# Designing a minibinder against FMN reductase (NADPH)

The target is FMN reductase (NADPH): MLVVSLSGSPSPKSRSGVVLAHAGRWLQSHGVSVTTLRIRDFNAEDLLFAKFDSPQVLEFVEAVRQADGLLIGTPVYKASFSGALKTLLDLLPERALHGKVVLPLATGGSIAHMLAVDYALKPVLSALKSQEVLHGIFAIDTQITYGDTEEGGTLDEVLTERLNEGLEHFYLSLQHRLQARHKAAGGHLQLAL

The starting binder is: SDEDEELLREFLRNLRIYIRQELALIIAAYLSGEGESLEEGGRRLIEDIRYYINEFLDYMENR

All structures and outcomes described here come from computational predictions of the interface, not from measurements.

## The binder's first helix

Variant 1 makes three changes in the binder's first helix: N14→H, E22→N and A29→R. The starting design, our first reference, cannot be placed reliably on the target, so the old residues have no assignable contacts. In terms of predicted binding, the variant is an improvement, and it becomes the reference. H14 lies against target H113, L115, A116 and Y119 and hydrogen-bonds to Y119. R29 hydrogen-bonds to target S126, while N22 only grazes Y119 and K122. Histidine's flat, polar ring plausibly suits its site, although the three changes share the credit.

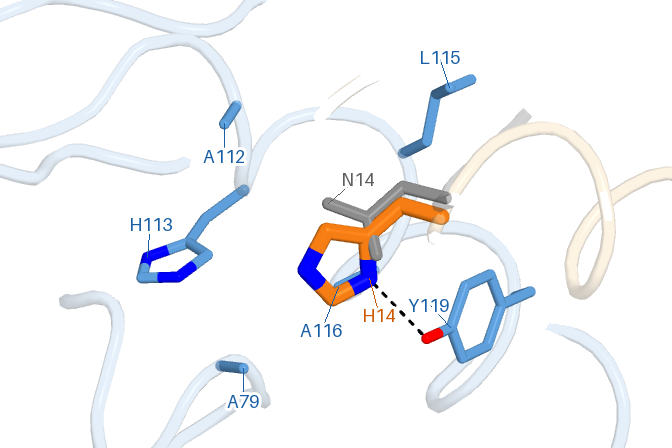
N14→H beside target H113, L115, A116 and Y119, with the old side chain gray, the new one orange and target residues blue. Each close-up shows one of several predicted models, with close polar atoms joined by dashes; the discussion ignores those that don't recur across predictions.

Variant 2 combines E10→F, H14→S and F56→I. Besides altering H14, it replaces a glutamate that touches target A112 and hydrogen-bonds to H113, and a second-helix ring that rests on target I111 and M114. We'd expect binding to be weaker than the reference's. No convincing pose emerges, perhaps because serine is too short to stand in for histidine and phenylalanine cannot supply glutamate's hydrogen bond.

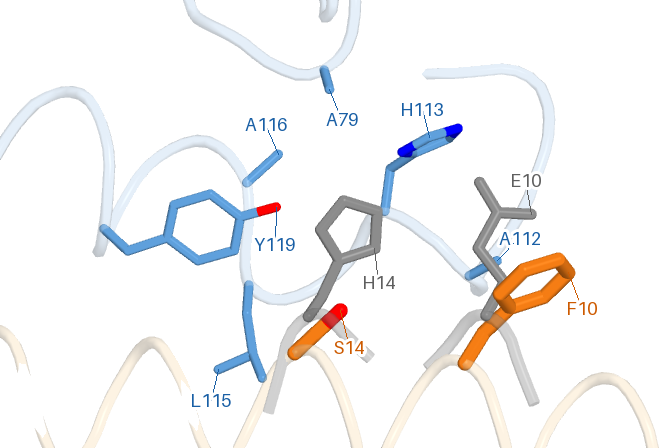
H14→S and E10→F near target A112, H113, L115 and Y119.

Variant 3 carries H14→L, I17→M and E55→Q. In the reference, I17 joins H14 against target Y119, while E55, on the second helix, touches target M114 and forms a salt bridge with R162. The variant's modelled hold on the target is looser, and its placement is uncertain. Leucine lacks histidine's hydrogen-bonding groups and glutamine lacks glutamate's charge, so either could contribute.

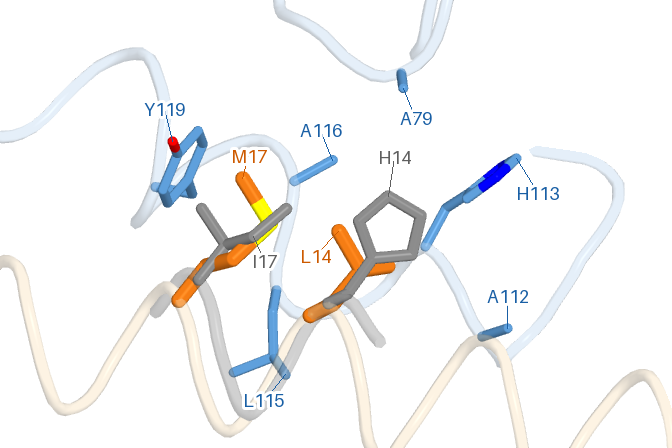
H14→L and I17→M near target H113, L115 and Y119.

Variant 4 introduces H14→K, E34→Q and Y59→N. E34, in the binder's loop, pairs with target K129, and Y59, on the second helix, leans on target I111 and I140. Versus the reference, this is probably a much weaker binder, and it has no dependable pose. Flexible, charged lysine may be a poor substitute for a ring, but position 14 has never been changed alone.

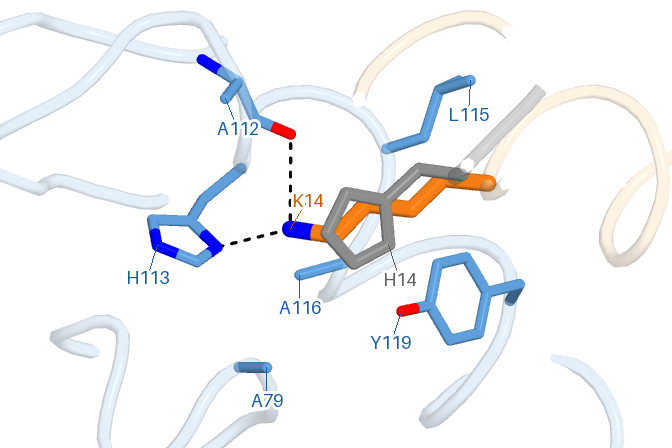
H14→K near target H113, L115, A116 and Y119.

Variant 5 makes the single change I17→L, at a residue that contacts target Y119. For predicted binding, this is a step backward, and the binder no longer settles into a clear position. Because the two side chains are isomers, shape is the likely cause: isoleucine branches closer to the backbone and may fit the tyrosine better.

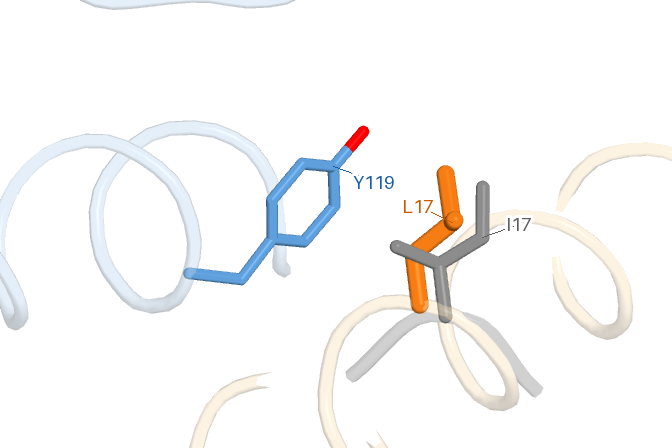
I17→L beside target Y119.

Variant 6 combines Y18→P, L25→F and Y51→P. Y18 spans target L115, D118 and Y119 and hydrogen-bonds to K122. L25 meets target K122 and P123, and Y51 meets H135. We'd expect far weaker binding than the reference's, and no trustworthy pose is found. Proline cannot donate a backbone hydrogen bond, so placing one in each helix probably distorts both.

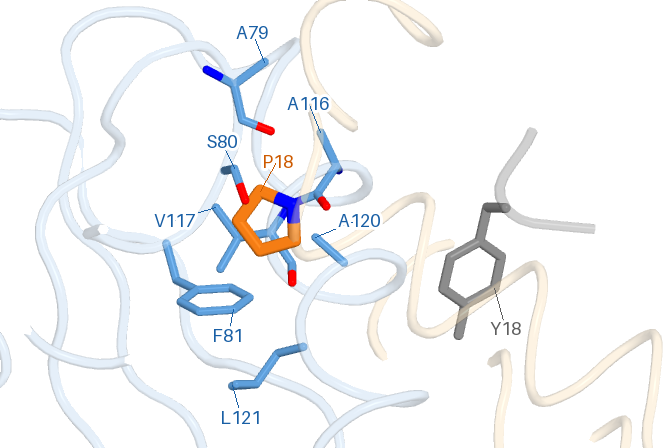
Y18→P, with the variant overlaid on the earlier design's pose, near target A79, F81, A116, V117 and A120.

## The second helix and its neighbours

Variant 7 brings S32→A, Y52→N and N62→R. Neither S32 nor N62 touches the target consistently. Y52 lies against target M114, L115 and D118 and hydrogen-bonds to D118 and the backbone of G136. Judged against the reference, the predicted hold is firmer, and all three changes are carried forward.

N52 keeps the contacts with target M114 and L115 and hydrogen-bonds to H135, while R62 reaches target V158 and A32 stays clear. Binder N22 gains a hydrogen bond to target D118. In exchange, binder H14 leaves target L115, and binder Y18 and D48 lose their polar links to K122. The smaller residue at 52 may let the helices reseat, though its effect is not isolated.

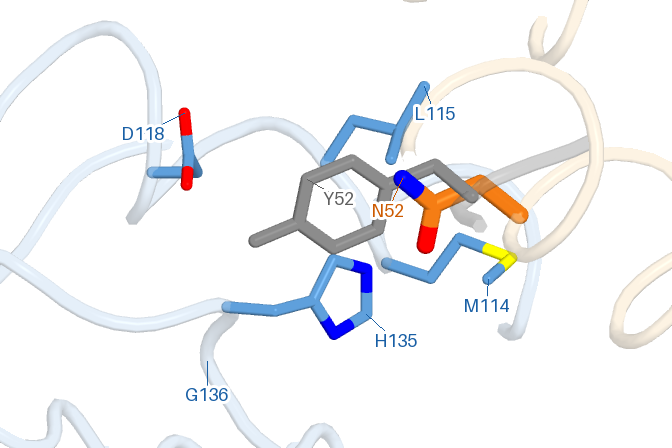
Y52→N among target M114, L115, D118, H135 and G136.

Variant 8 carries E10→L, L25→Q and E55→L. The old residues contact, respectively, target A112, the K122 and P123 pair, and R162, the last through a salt bridge. It is probably a much weaker binder than the reference, with no reliable placement. Removing a charge pair and making a hydrophobic contact polar are both plausible costs.

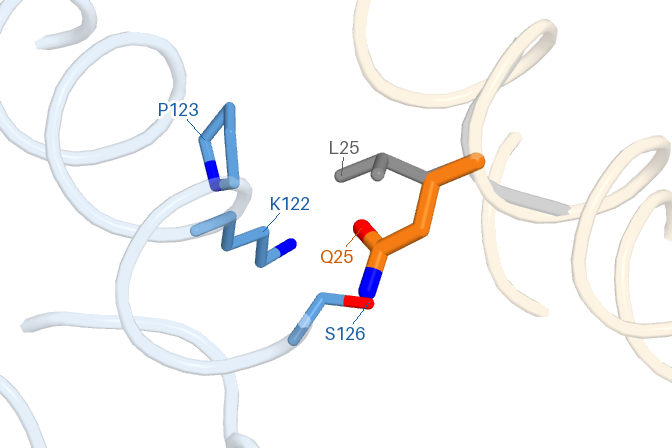
L25→Q, with the variant overlaid on the earlier design's pose, near target K122, P123 and S126.

Variant 9 makes D48→S, Y51→F and F56→Y. D48 and Y51 both touch target H135, and F56 touches I111. Predicted binding neither gains nor loses, so the reference stays. S48 barely reaches target H135, F51 contacts H135 and R162, and Y56 remains on I111. Binder L7 also picks up target A112, and R29 hydrogen-bonds to S126. At 51 and 56, the ring seems to matter more than a hydroxyl.

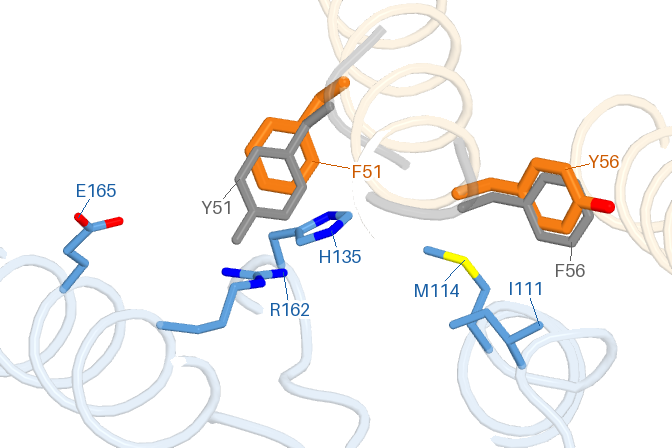
Y51→F and F56→Y near target I111, M114, H135 and R162.

Variant 10 changes only N52→M, replacing the residue that sits on target M114 and L115 and hydrogen-bonds to H135. We'd expect much weaker binding, and the pose becomes uncertain. Size alone is an unlikely explanation, since the larger tyrosine is accommodated here. Tyrosine and asparagine both form hydrogen bonds at this site, which methionine is poorly equipped to do.

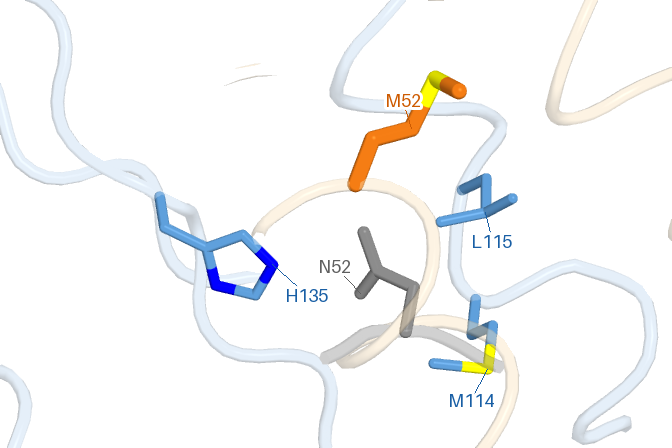
N52→M, with the variant overlaid on the earlier design's pose, near target M114, L115 and H135.

## Around target Y119 and K122

Variant 11 combines L15→K, I17→E and Q21→R. L15 contacts target L115, while I17 and Q21 contact Y119. The modelled hold is far looser than the reference's, and no clear pose remains. Three new charges on a largely nonpolar face are probably costly to take out of water.

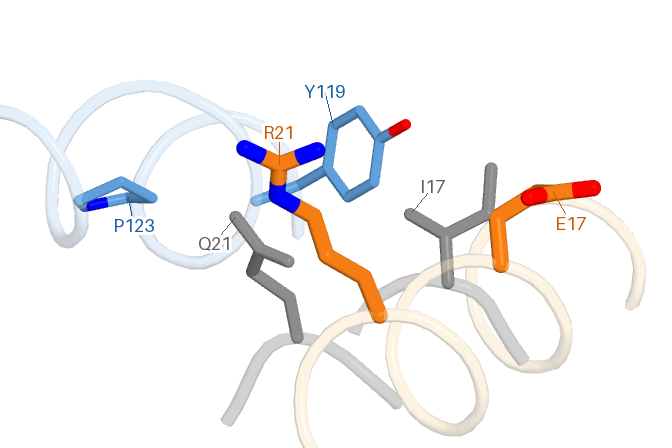
Q21→R and I17→E near target Y119 and P123.

Variant 12 introduces L7→I, Q21→V and Y59→A. L7 touches target I111, Q21 touches Y119, and Y59 touches I111 and I140. It is probably the stronger binder and becomes the reference. I7 now meets target A112, V21 bridges Y119 and P123, and A59 keeps only I111. Valine's compact, nonpolar side chain plausibly suits the two rings, though any of the changes could account for the gain.

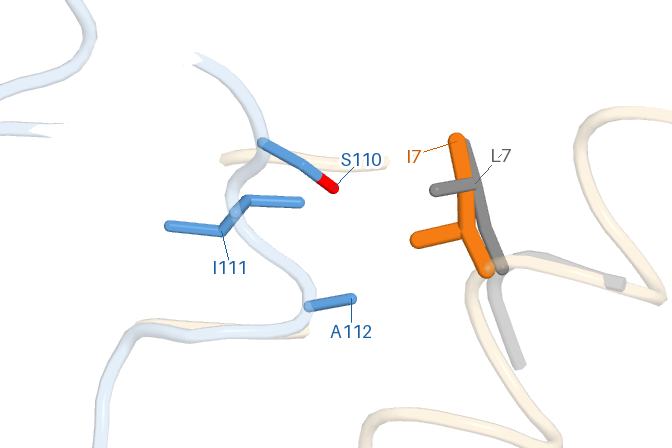
L7→I beside target S110, I111 and A112.

Variant 13 restores the starting glutamate with N22→E. In the reference, N22 hydrogen-bonds to target K122. The change is neither a gain nor a loss in predicted binding and is not kept. E22 forms a salt bridge with target K122, binder D48 gains a hydrogen bond to H135, and I7 reaches I111. However, binder N52 loses its contact with target M114 and its bond to H135, so the effects may cancel.

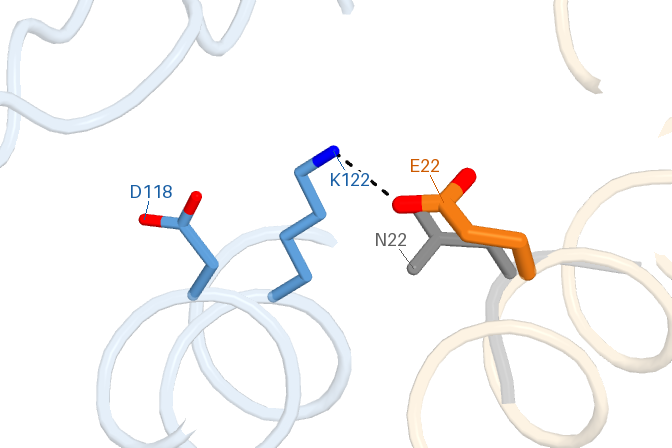
N22→E beside target D118 and K122.

Variant 14 makes L25→P, at the leucine resting on target K122 and P123. We'd expect binding to be far weaker than the reference's, and the binder cannot be placed with confidence. Proline probably both disturbs the first helix and gives up leucine's reach.

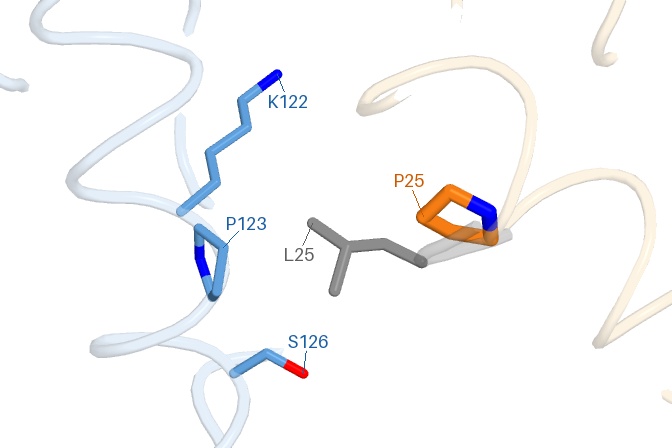
L25→P near target K122, P123 and S126.

Variant 15 makes Y18→N, replacing the ring that covers target L115, D118 and Y119. Its predicted hold is much looser. N18 still touches target L115 and Y119 and even hydrogen-bonds to D118, while binder N52 loses M114. The new bond apparently cannot make up for the broad surface of an aromatic ring.

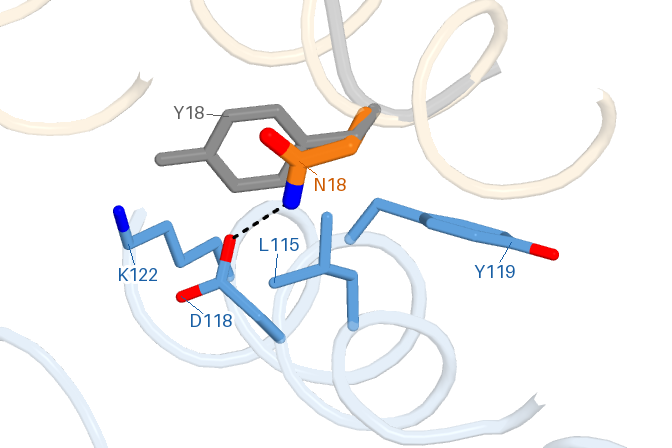
Y18→N among target L115, D118, Y119 and K122.

## The flanks of the interface

Variant 16 changes R50→I, at a second-helix position with no lasting target contact. It is probably a stronger binder than the reference, which it replaces. I50 also stays clear of the target, but binder E10 now rests against target H113, and binder H14 trades packing on H113 for a hydrogen bond to it. Any effect is presumably indirect, as the contacts offer no clear explanation.

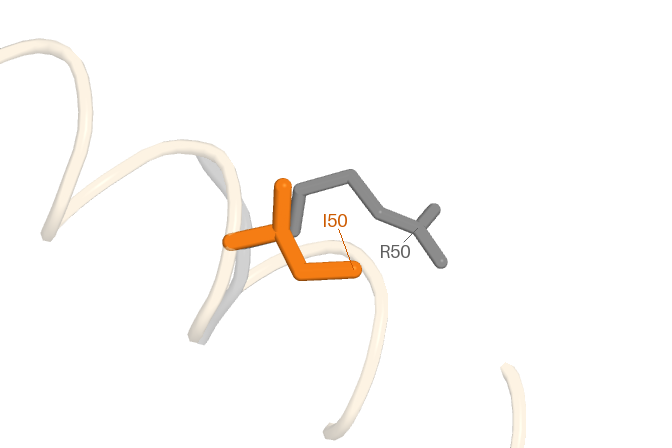
R50→I, with no target residue close enough to be drawn.

Variant 17 combines F11→L, E34→S and F56→V. F11 contacts target L115, E34 skims Q131, and F56 contacts I111. In predicted binding, it is a large step backward and yields no credible pose. Shrinking both rings may leave gaps against the target's hydrophobic side chains.

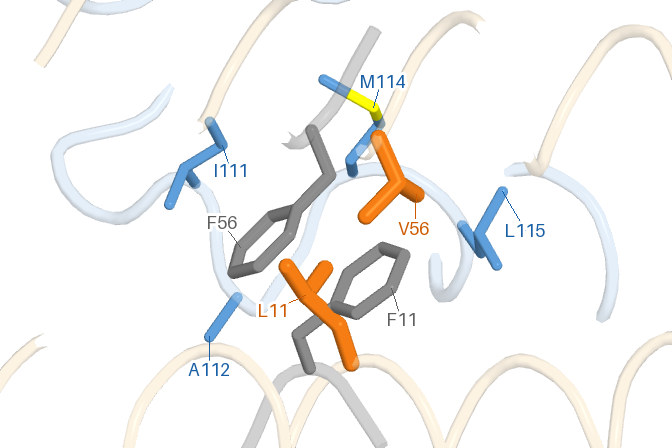
F11→L and F56→V near target I111, A112, M114 and L115.

Variant 18 carries E10→D, L15→G and R62→I. E10 lies against target A112 and H113, L15 against L115, and R62 against V158. We'd expect far weaker binding than the reference's. D10 and G15 hardly reach target A112 and L115, respectively, and I62 makes no consistent contact. Binder H14 reverts from hydrogen-bonding to packing on target H113, and Y18 leaves Y119. All three side chains are shorter, and glycine may also loosen the helix.

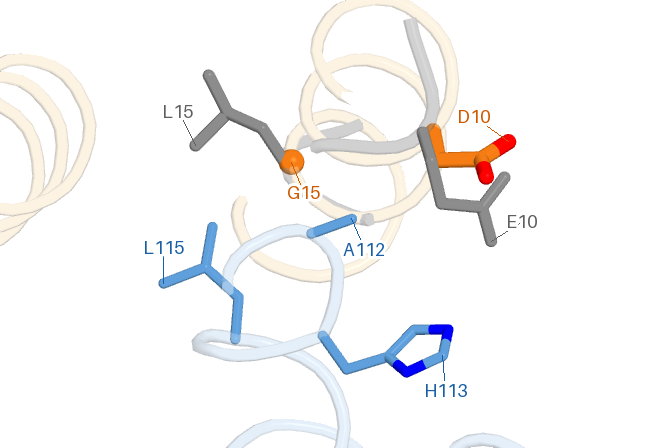
E10→D and L15→G near target A112, H113 and L115.

## The complete interface

The best design overall is variant 16: SDEDEEILREFLRHLRIYIRVNLALIIARYLAGEGESLEEGGRRLIEDIIYNINEFLDAMERR

It retains L7→I, N14→H, Q21→V, E22→N, A29→R, S32→A, R50→I, Y52→N, Y59→A and N62→R. It is predicted to bind far better than the starting design, through a confidently modelled interface.

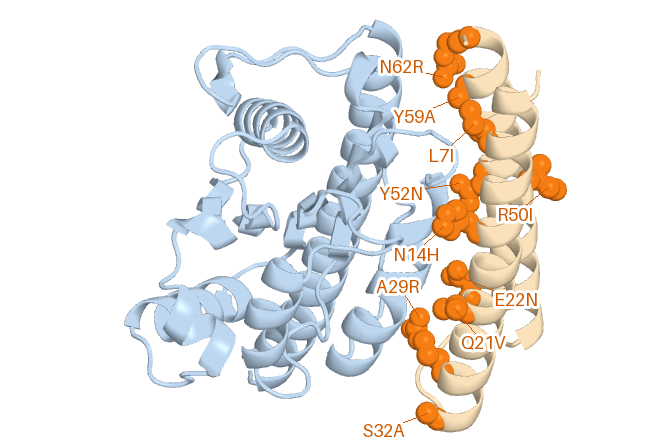
The final complex, with the target pale blue, the binder pale orange and side chains that differ from the start as orange spheres.

The predictions favor a first helix that covers target L115, Y119 and P123 with well-fitted hydrophobic side chains: F11, L15, I17, Y18, V21 and L25. Single changes support isoleucine at 17, a large ring at 18 and leucine over proline at 25. Among the binder's polar residues, H14 hydrogen-bonds to target H113 and Y119, E10 reaches A112 and H113, and R29 bonds to the backbone of Q131. Position 22, facing target D118 and K122, accepts asparagine or glutamate.

On the second helix, the predictions favor a hydrogen-bonding residue at 52, near target M114, L115 and H135, and isoleucine over arginine at 50. Evidence from combined changes also points to aromatic rings at 51 and 56, against target H135 and I111, and to a glutamate at 55 to pair with R162. They argue against prolines within the helices, new charges on the hydrophobic face, and shortening the side chains that cover target L115 and Y119.